# Reshaping a nanobody against an archaeal JAB1-family protease

The surface covered by the starting nanobody ran along one helix of the target and spread onto neighbouring loops, strands and a second helix. It was largely hydrophobic, with an acidic edge. The target was a metal-dependent protease of the PAD1/JAB1 superfamily, from Nitrososphaerota.

Target sequence: MNILVLGGNTRELLSSHAAASEPHESCALLFGDEQEDRTVVREVYPARNADESPVSFSISPEELIRGYVKAGEMGLDVVGIFHSHPSSEAAPSGKDRQYMITNPVPWLIYSGIDGSFRAYILDGDIAEIRVC

Starting nanobody: QVQLVETGGGLVQAGGSLRLSCATSGFTIRYLRMGWYRQAPGKERELVASIDRRGRTTYADSVKGRFTISRDNAKNTISLEMNSLKPDDTAVYYCNILLIFIPAALNWGQGTQVTVSS

In silico complex, binder last:
């Protein structure tokens, strides 16, 4: 069972990051710990959307490496990835699905339309997981 | 300047052993997930082993039990111990970083040729 637990003020940080990035998609790395039945997010690492696009995102290799180093210095792992859909629902697009194949961590998506957070993991097929 | 240098390949008879080394420079591997890949002639490059910052490993089914990936953060290197080699293991072997989103983020090195004769 996969549950994604958003600790502290994670939701507020991510929604503010998404709002500040509009009309572009925002993105972030999620730092935390994997436990037997759940993934616990303890810190948010906001990242720049190198695509500068309302319908796609990317994070530069240099920024990804800095993120991994920062997580390690904090005693945490990179446990998930976040991005926002400014003008669509919190569900993976076709392009998001392609990236999930190579990224087997929880994907947290925020919708600018309704303010919802939904999370997904690739386990054979894309499956929605509970966000707490 | 980021570089990956693979060494340790060679010609070996089936059943033999080799140890590959990947020297990295221009970045530290301490907090990164690293991997060994291989590419046989006419085939796609494939991931054969990975190791994360905590030493947790993964292996392709075809090499599980025969290959061991390891890391030495102080020397900024990763290694691949290959035992019970088979002709099907013949390939050029490469190392790289595995990142979320970008699984082979660096330019590939020249690789090191492993040839296993029957």
């Amino acid at each position: 069972m996969n549950i994604l637990v958003l600790g502290g003020n994670t939701r507020e940080l991510l929604s503010s990051h998404a709002a500040a990035s509009e009309p572009h998609e925002s993105c972030a790395l999620l730092f935390g710990d994997e436990q037997e039945d759940r993934t616990v997010v303890r810190e948010v690492y906001p990242a720049r959307n190198a695509d500068e696009s309302p319908v796609s995102f990317s994070i530069s290799p240099e920024e990804l490496i800095r993120g991994y180093v920062k997580a390690g210095e904090m005693g945490l792992d990179v446990v998930g990835i976040f991005h926002s859909h400014p003008s669509s629902e919190a569900a993976p697009s076709g392009k998001d699905r392609q990236y999930m194949i190579t990224n087997p961590v929880p994907w947290l998506i925020y919708s600018g339309i309704d303010g919802s957070f939904r999370a997904y993991i690739l386990d054979g097929d894309i499956a929605e997981i509970r966000v707490c | 300047q980021v570089q990956l240098v693979e060494t340790g390949g060679g010609l070996v008879q089936a059943g033999g052993s080799l140890r590959l080394s990947c020297a990295t420079s221009g970045f530290t591997i301490r907090y990164l997930r690293m991997g060994w890949y291989r590419q046989a002639p006419g085939k796609e490059r494939e991931l054969v082993a990975s190791i994360d910052r905590r030493g947790r490993t993964t292996y392709a089914d075809s090499v599980k039990g025969r290959f061991t990936i390891s890391r030495d953060n102080a020397k900024n290197t990763i290694s691949l111990e290959m035992n019970s080699l088979k002709p099907d293991d013949t390939a050029v072997y490469y190392c790289n970083i595995l990142l979320i989103f970008i699984p082979a983020a660096l330019n590939w090195g020249q690789g090191t040729q492993v040839t296993v004769s029957s």

Every structure and every effect on binding described here was computed, and none was measured. Residues are numbered sequentially along each chain, without an antibody numbering scheme. Each mutant was compared with the parent sequence, meaning the best design up to that point.

At the outset, the nanobody's CDR1 lay against the target helix around Tyr68, CDR2 reached the target's Asp77, and CDR3 stretched toward the target's Phe57 and Tyr99.

## 1. Three CDR2 arginines and position 102

With Arg53→Tyr, Arg54→Asn and Arg56→Asp in CDR2 and Ile102→Ala in CDR3, predicted affinity fell. Binder Arg53 and Arg54 had formed salt bridges with target Asp77, and binder Ile102 had rested on target Pro61 and Leu64. The mutant could not be placed reliably. Removing positive charge beside an acidic patch was a plausible cause, although no mutation was tested alone.

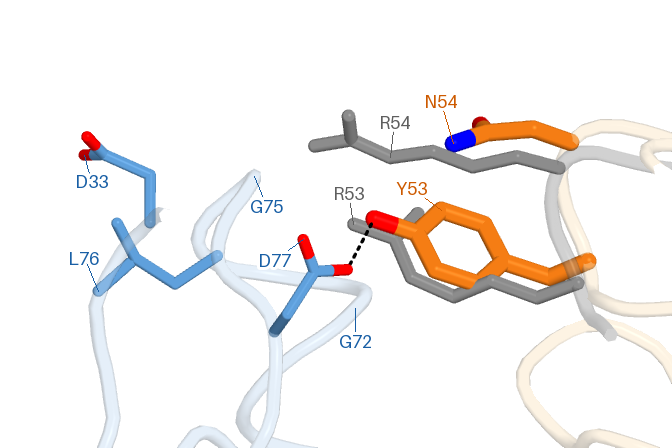
Arg53→Tyr and Arg54→Asn near target Leu76 and Asp77, with old side chains in gray, new ones in orange and target residues in blue. These views use one predicted model apiece and draw its polar contacts as dashes; only those that persist from model to model count as bonds in the text.

## 2. Positions 31, 32, 99 and 102

Tyr31→His and Leu32→Tyr in CDR1, with Leu99→Ser and Ile102→Val in CDR3, were predicted to impair binding severely. All four original residues had leaned on the target helix between Pro61 and Glu73. No dependable binding mode emerged, perhaps because so much hydrophobic packing was disturbed at once.

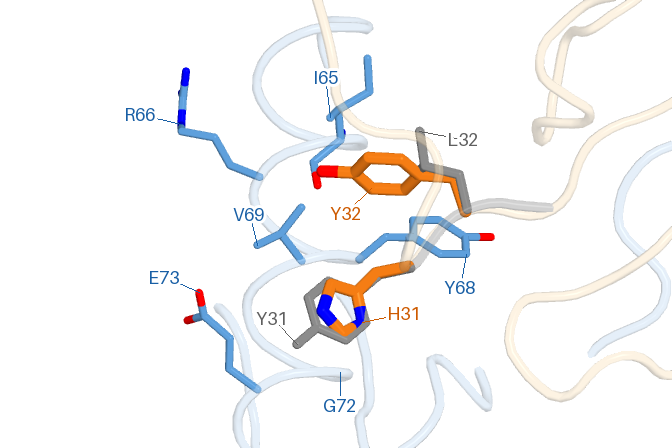
Tyr31→His and Leu32→Tyr, laid onto the parent's pose, beside target Tyr68, Val69, Gly72 and Glu73.

## 3. Position 101

The CDR3 mutant Phe101→Leu outperformed the parent sequence in silico. Phenylalanine had touched target Phe57 and Tyr99, with a backbone hydrogen bond to target Asn103. Leucine kept these and also reached target Ile59, Ile81 and Trp107, suggesting that a branched side chain fitted this hydrophobic pocket better than a flat ring. Binder Arg56 also gained a salt bridge with target Glu34. The mutation was carried forward.

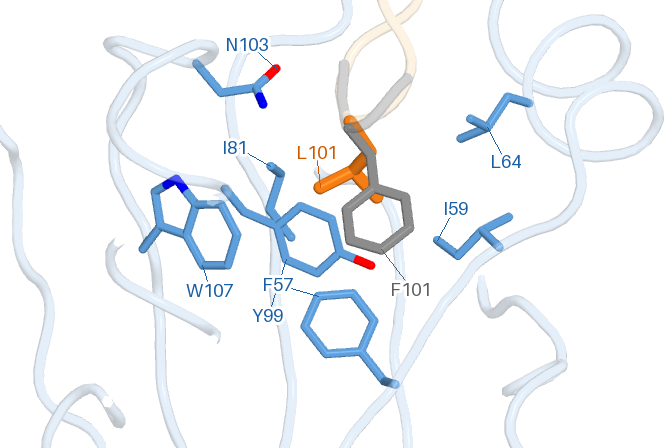
Phe101→Leu among target Phe57, Ile59, Ile81, Tyr99 and Trp107.

## 4. Positions 33, 53, 103 and 106

Arg33→Pro in CDR1, Arg53→Lys in CDR2, and Pro103→Asp and Leu106→Gly in CDR3 together raised predicted affinity. Binder Pro33 met target Tyr68, where arginine had made no lasting contact. Binder Lys53 preserved the salt bridge to target Asp77 and the hydrogen bond to the target's Leu76 backbone. The new CDR3 residues made little or no contact.

The pose shifted, bringing binder Phe27 and Leu32 onto target Ile65 and leaving binder Ile100 in the hydrophobic pocket. No single mutation could be credited, and all four entered the parent sequence.

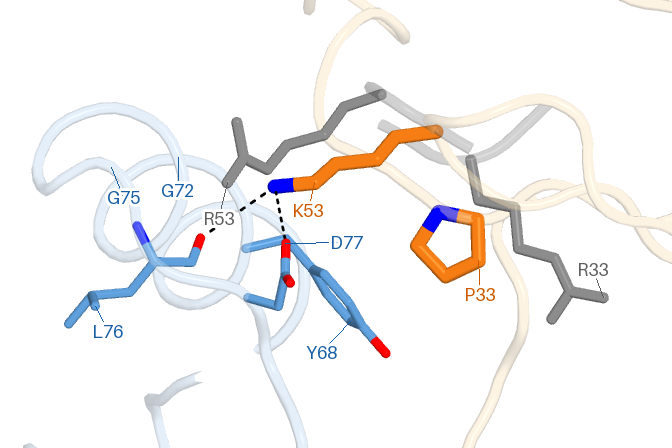
Arg53→Lys and Arg33→Pro with target Tyr68, Leu76 and Asp77.

## 5. Positions 56, 98, 99 and 100

Combining Arg56→Asn in CDR2 with Leu98→Ser, Leu99→Tyr and Ile100→Ala in CDR3 made predicted affinity fall steeply. The salt bridge to target Glu34 vanished, as did the backbone hydrogen bonds from binder positions 99 and 100. Alanine, probably too short, lost isoleucine's hold on target Phe57, Leu64 and Ile81, and the pose moved.

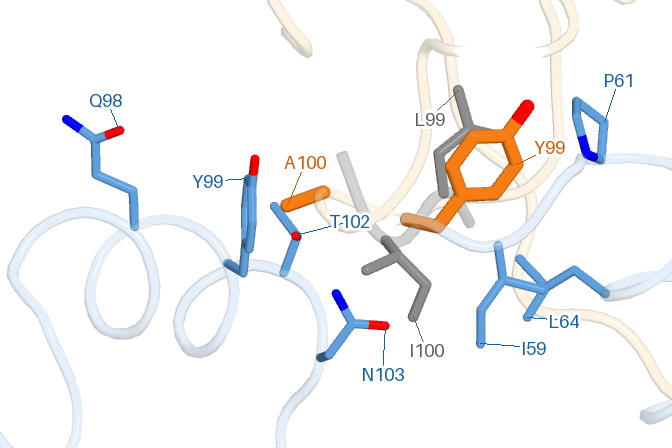
Ile100→Ala and Leu99→Tyr near target Leu64, Tyr99, Thr102 and Asn103.

## 6. Positions 56 and 100

The mutant carrying Arg56→Ile and Ile100→Thr underperformed badly in silico. Binder Ile56 could not form the salt bridge to target Glu34, and binder Thr100 only brushed target Leu64, Thr102 and Asn103 in a shifted pose. Threonine is branched like isoleucine but smaller and polar, which likely suited the pocket poorly.

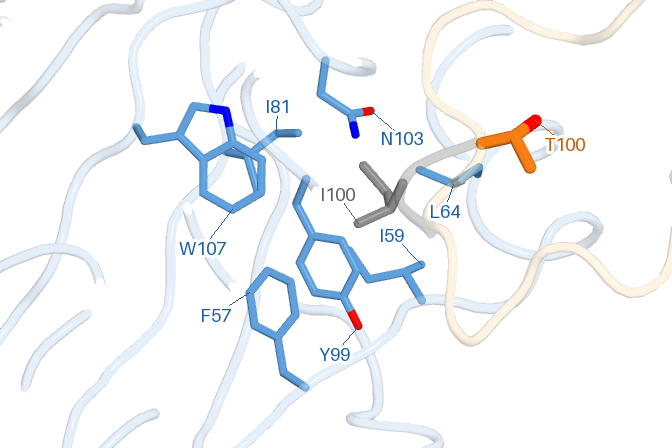
Ile100→Thr by target Phe57, Leu64, Ile81 and Asn103.

## 7. Position 100

Ile100→Leu, on its own, was predicted to impair binding greatly. Leucine retained target Leu64 but lost target Phe57, Ile81 and the backbone hydrogen bond to Asn103. Binder Leu99 lost its bond to that asparagine too. Because the two isomers differ only in where they branch, this position appeared to demand a particular shape as well as hydrophobicity.

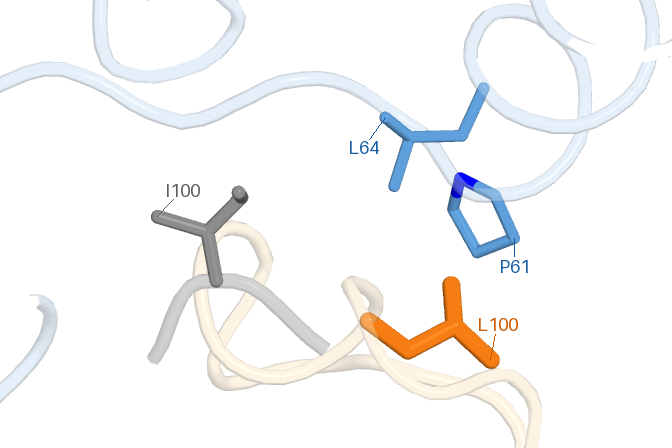
Ile100→Leu near target Pro61 and Leu64, with the old binder laid onto the new pose.

## 8. Positions 53 and 100

After Lys53→Leu and Ile100→Glu, predicted affinity dropped sharply. The first mutation removed a positive partner for target Asp77, and the second put a carboxylate where isoleucine had met hydrophobic target side chains. Either could have been costly, and the mutant had no trustworthy pose to distinguish between them.

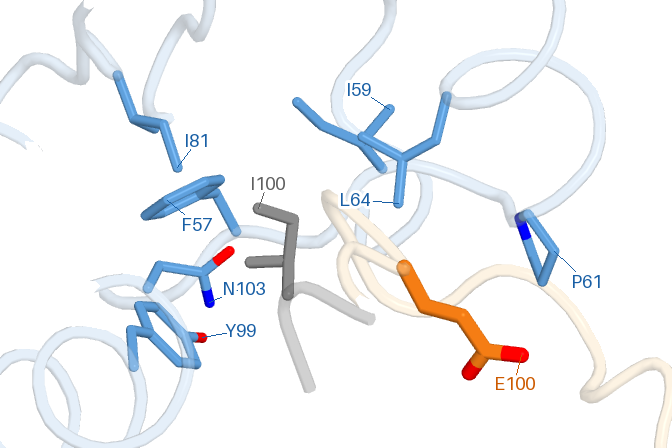
Ile100→Glu, laid onto the parent's pose, near target Phe57, Leu64 and Ile81.

## 9. Position 98

Leu98→Gly in CDR3 underperformed in silico. Leucine had only grazed target Leu64 and Thr102, and glycine made no persistent contact. Its binder neighbours suffered as well: Ile97 let go of target Leu64, and Leu99 of target Pro61. Glycine's flexibility may have loosened the loop.

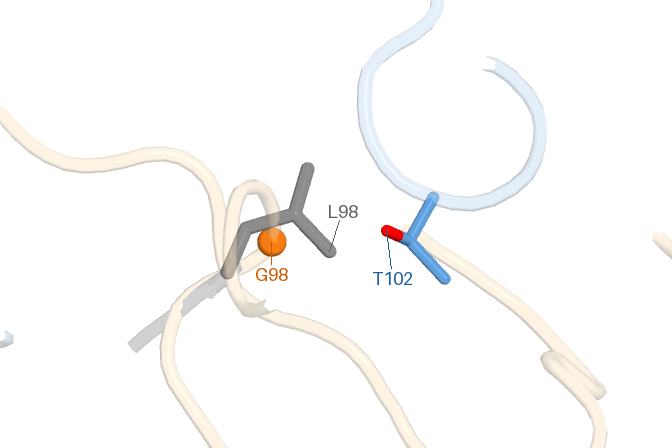
Leu98→Gly beside target Thr102.

## 10. Positions 32 and 99

Leu32→Ile in CDR1 and Leu99→Pro in CDR3 were predicted to improve binding. Binder Ile32 kept target Ile65 but released Tyr68. Binder Pro99 settled against that tyrosine, giving up leucine's contact with target Pro61 and its backbone bonds to target Thr102 and Asn103.

Nearby, binder Leu98 gained packing and a backbone hydrogen bond with target Thr102. Binder Ile100 left target Phe57, while binder Leu101 occupied the pocket and bonded backbone to backbone with target Ile59. Proline may have stiffened the loop in this arrangement, though its effect was not isolated. Both mutations joined the parent sequence.

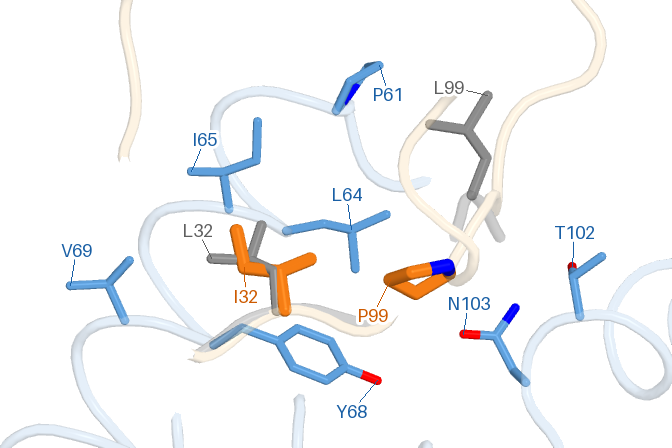
Leu99→Pro and Leu32→Ile with target Pro61, Ile65, Tyr68 and Thr102.

## 11. Positions 98, 101, 102 and 106

Leu98→Asp, Leu101→Met, Ile102→Val and Gly106→Pro, all in CDR3, brought a large fall in predicted affinity. Binder Asp98 lost target Thr102. Binder Met101 stayed in the pocket, but without target Leu64, Trp107 or the backbone bond to Ile59. Binder Val102 lost isoleucine's contacts with target Ser58, Pro61 and Tyr99. New packing between binder Pro106 and target Pro61 apparently could not compensate.

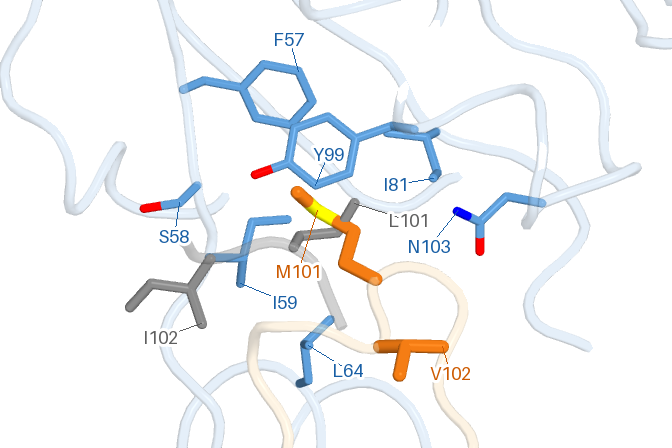
Leu101→Met and Ile102→Val around target Phe57, Ser58, Ile59 and Tyr99.

## 12. Positions 98 and 99

The pair Leu98→Lys and Pro99→Asp underperformed by a wide margin in silico. Packing against target Thr102 and Tyr68 gave way to glancing contacts, and binder Ile100 lost its backbone bonds to target Thr102 and Asn103. Charged side chains seemed ill suited to this uncharged stretch of the target.

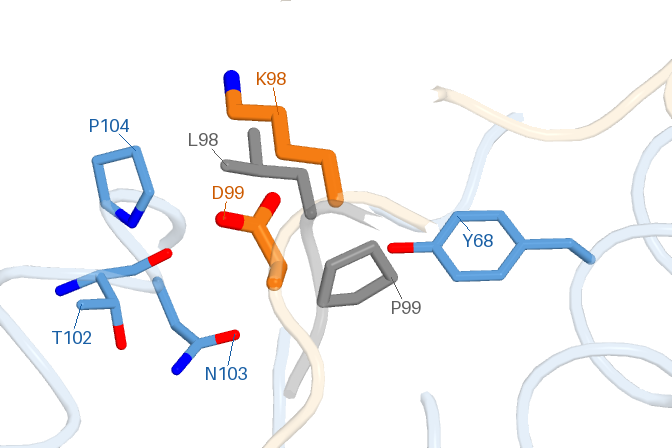
Pro99→Asp and Leu98→Lys near target Tyr68, Thr102 and Asn103.

## 13. Position 103

Predicted affinity fell with Asp103→Trp in CDR3. In the current parent, the aspartate formed a salt bridge with target Lys95 and a hydrogen bond with target Tyr99. Tryptophan traded both for packing against target Thr102, and backbone bonds from binder Leu98 and Leu101 disappeared. The polar pairing presumably helped to hold the loop in place.

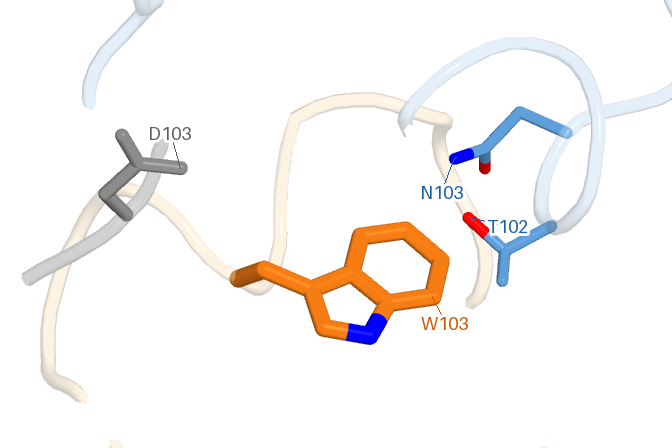
Asp103→Trp near target Thr102 and Asn103, with the old binder laid onto the new pose.

## 14. Positions 31 and 98

Tyr31→Glu in CDR1 with Leu98→Val in CDR3 was predicted to impair binding. The tyrosine had covered target Val69 and Gly72, where the lack of a side chain leaves room for a flat ring; glutamate hardly reached the helix. The shorter valine lost its grip on target Thr102, and binder Ile100 again lost its backbone bonds. A regained salt bridge between binder Arg56 and target Glu34 did not offset these losses.

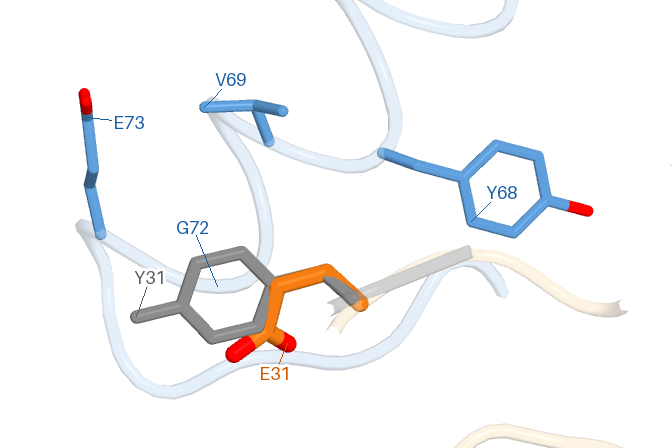
Tyr31→Glu beside target Tyr68, Val69, Gly72 and Glu73.

## 15. Positions 53, 99, 102 and 107

With Lys53→Tyr in CDR2 and Pro99→His, Ile102→Tyr and Asn107→Leu in CDR3, predicted affinity fell a long way. Binder Tyr53 still bonded to the target's Leu76 backbone but lost the salt bridge to Asp77. Binder His99 gained a hydrogen bond to target Tyr68, and binder Leu107 stayed on target Pro61. Binder Tyr102, however, lost target Ser58 and Tyr99, while binder Leu98 left target Thr102. The new contacts seemed to be worth less than the old.

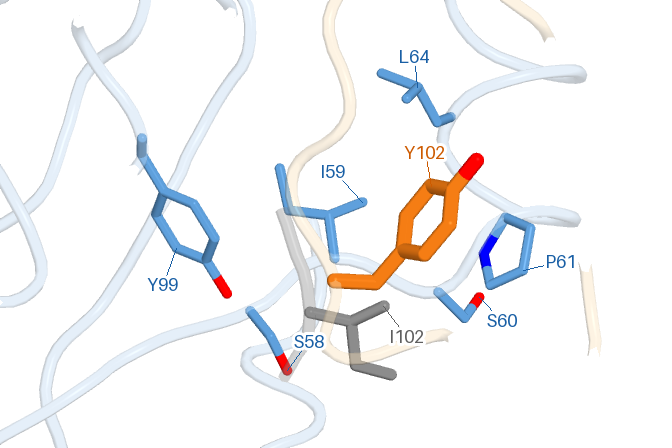
Ile102→Tyr near target Ser58, Pro61, Leu64 and Tyr99.

## 16. Position 107

The CDR3 mutation Asn107→Ile lowered predicted affinity. Both side chains lay against target Pro61, so the local contact did not explain the result. Further away, binder Leu98 and Leu101 lost their backbone bonds, and Leu101 lost target Ile81, hinting at an indirect change in the loop.

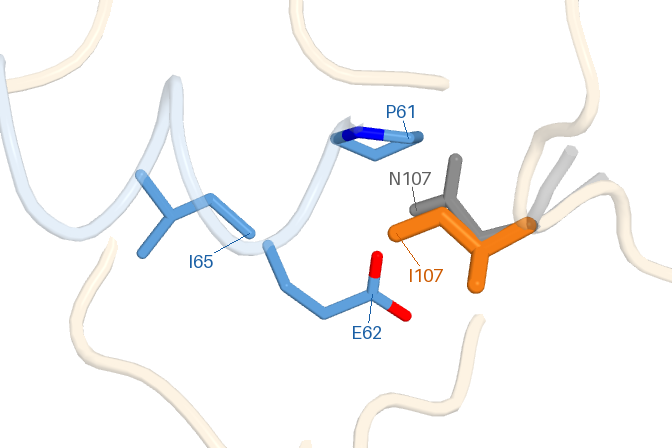
Asn107→Ile near target Pro61, Glu62 and Ile65.

## The resulting nanobody

The best design was mutant 10, which far outperformed the starting nanobody in silico and had a confidently predicted interface. It carried Leu32→Ile, Arg33→Pro, Arg53→Lys, Leu99→Pro, Phe101→Leu, Pro103→Asp and Leu106→Gly.

Final sequence: QVQLVETGGGLVQAGGSLRLSCATSGFTIRYIPMGWYRQAPGKERELVASIDKRGRTTYADSVKGRFTISRDNAKNTISLEMNSLKPDDTAVYYCNILPILIDAAGNWGQGTQVTVSS

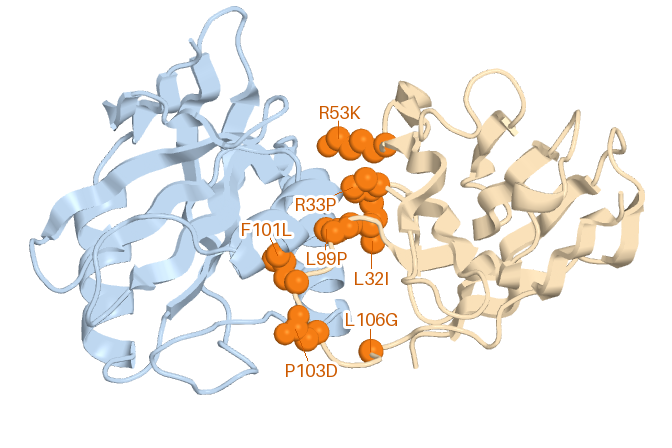
The whole final complex, with the target in pale blue, the binder in pale orange and side chains that differ from the start as orange spheres.

## What this target wants from a binder

The predictions favored a branched aliphatic anchor, binder Leu101, in the pocket formed by target Phe57, Ile59, Leu64, Ile81, Tyr99 and Trp107. Around it, they favored binder Leu98, Pro99, Ile100 and Ile102, a stretch whose backbone bonded to target Ile59, Tyr99, Thr102 and Asn103.

Along the helix, the favored partners were hydrophobic or aromatic: binder Phe27, Ile32 and Ile97 on target Ile65, binder Pro33 and Pro99 on target Tyr68, and binder Tyr31 over target Val69 and Gly72. Charge was favored at the edges, with binder Lys53 and Arg54 facing target Asp77, and binder Asp103 facing target Lys95.

The predictions argued against removing those charges, placing charged residues at binder positions 98 to 100, or shrinking Leu98 or Ile100, although much of that evidence came from combined mutations. Even hydrophobic replacements were disfavored at binder positions 100, 103 and 107, where the loop lost backbone hydrogen bonds to the target.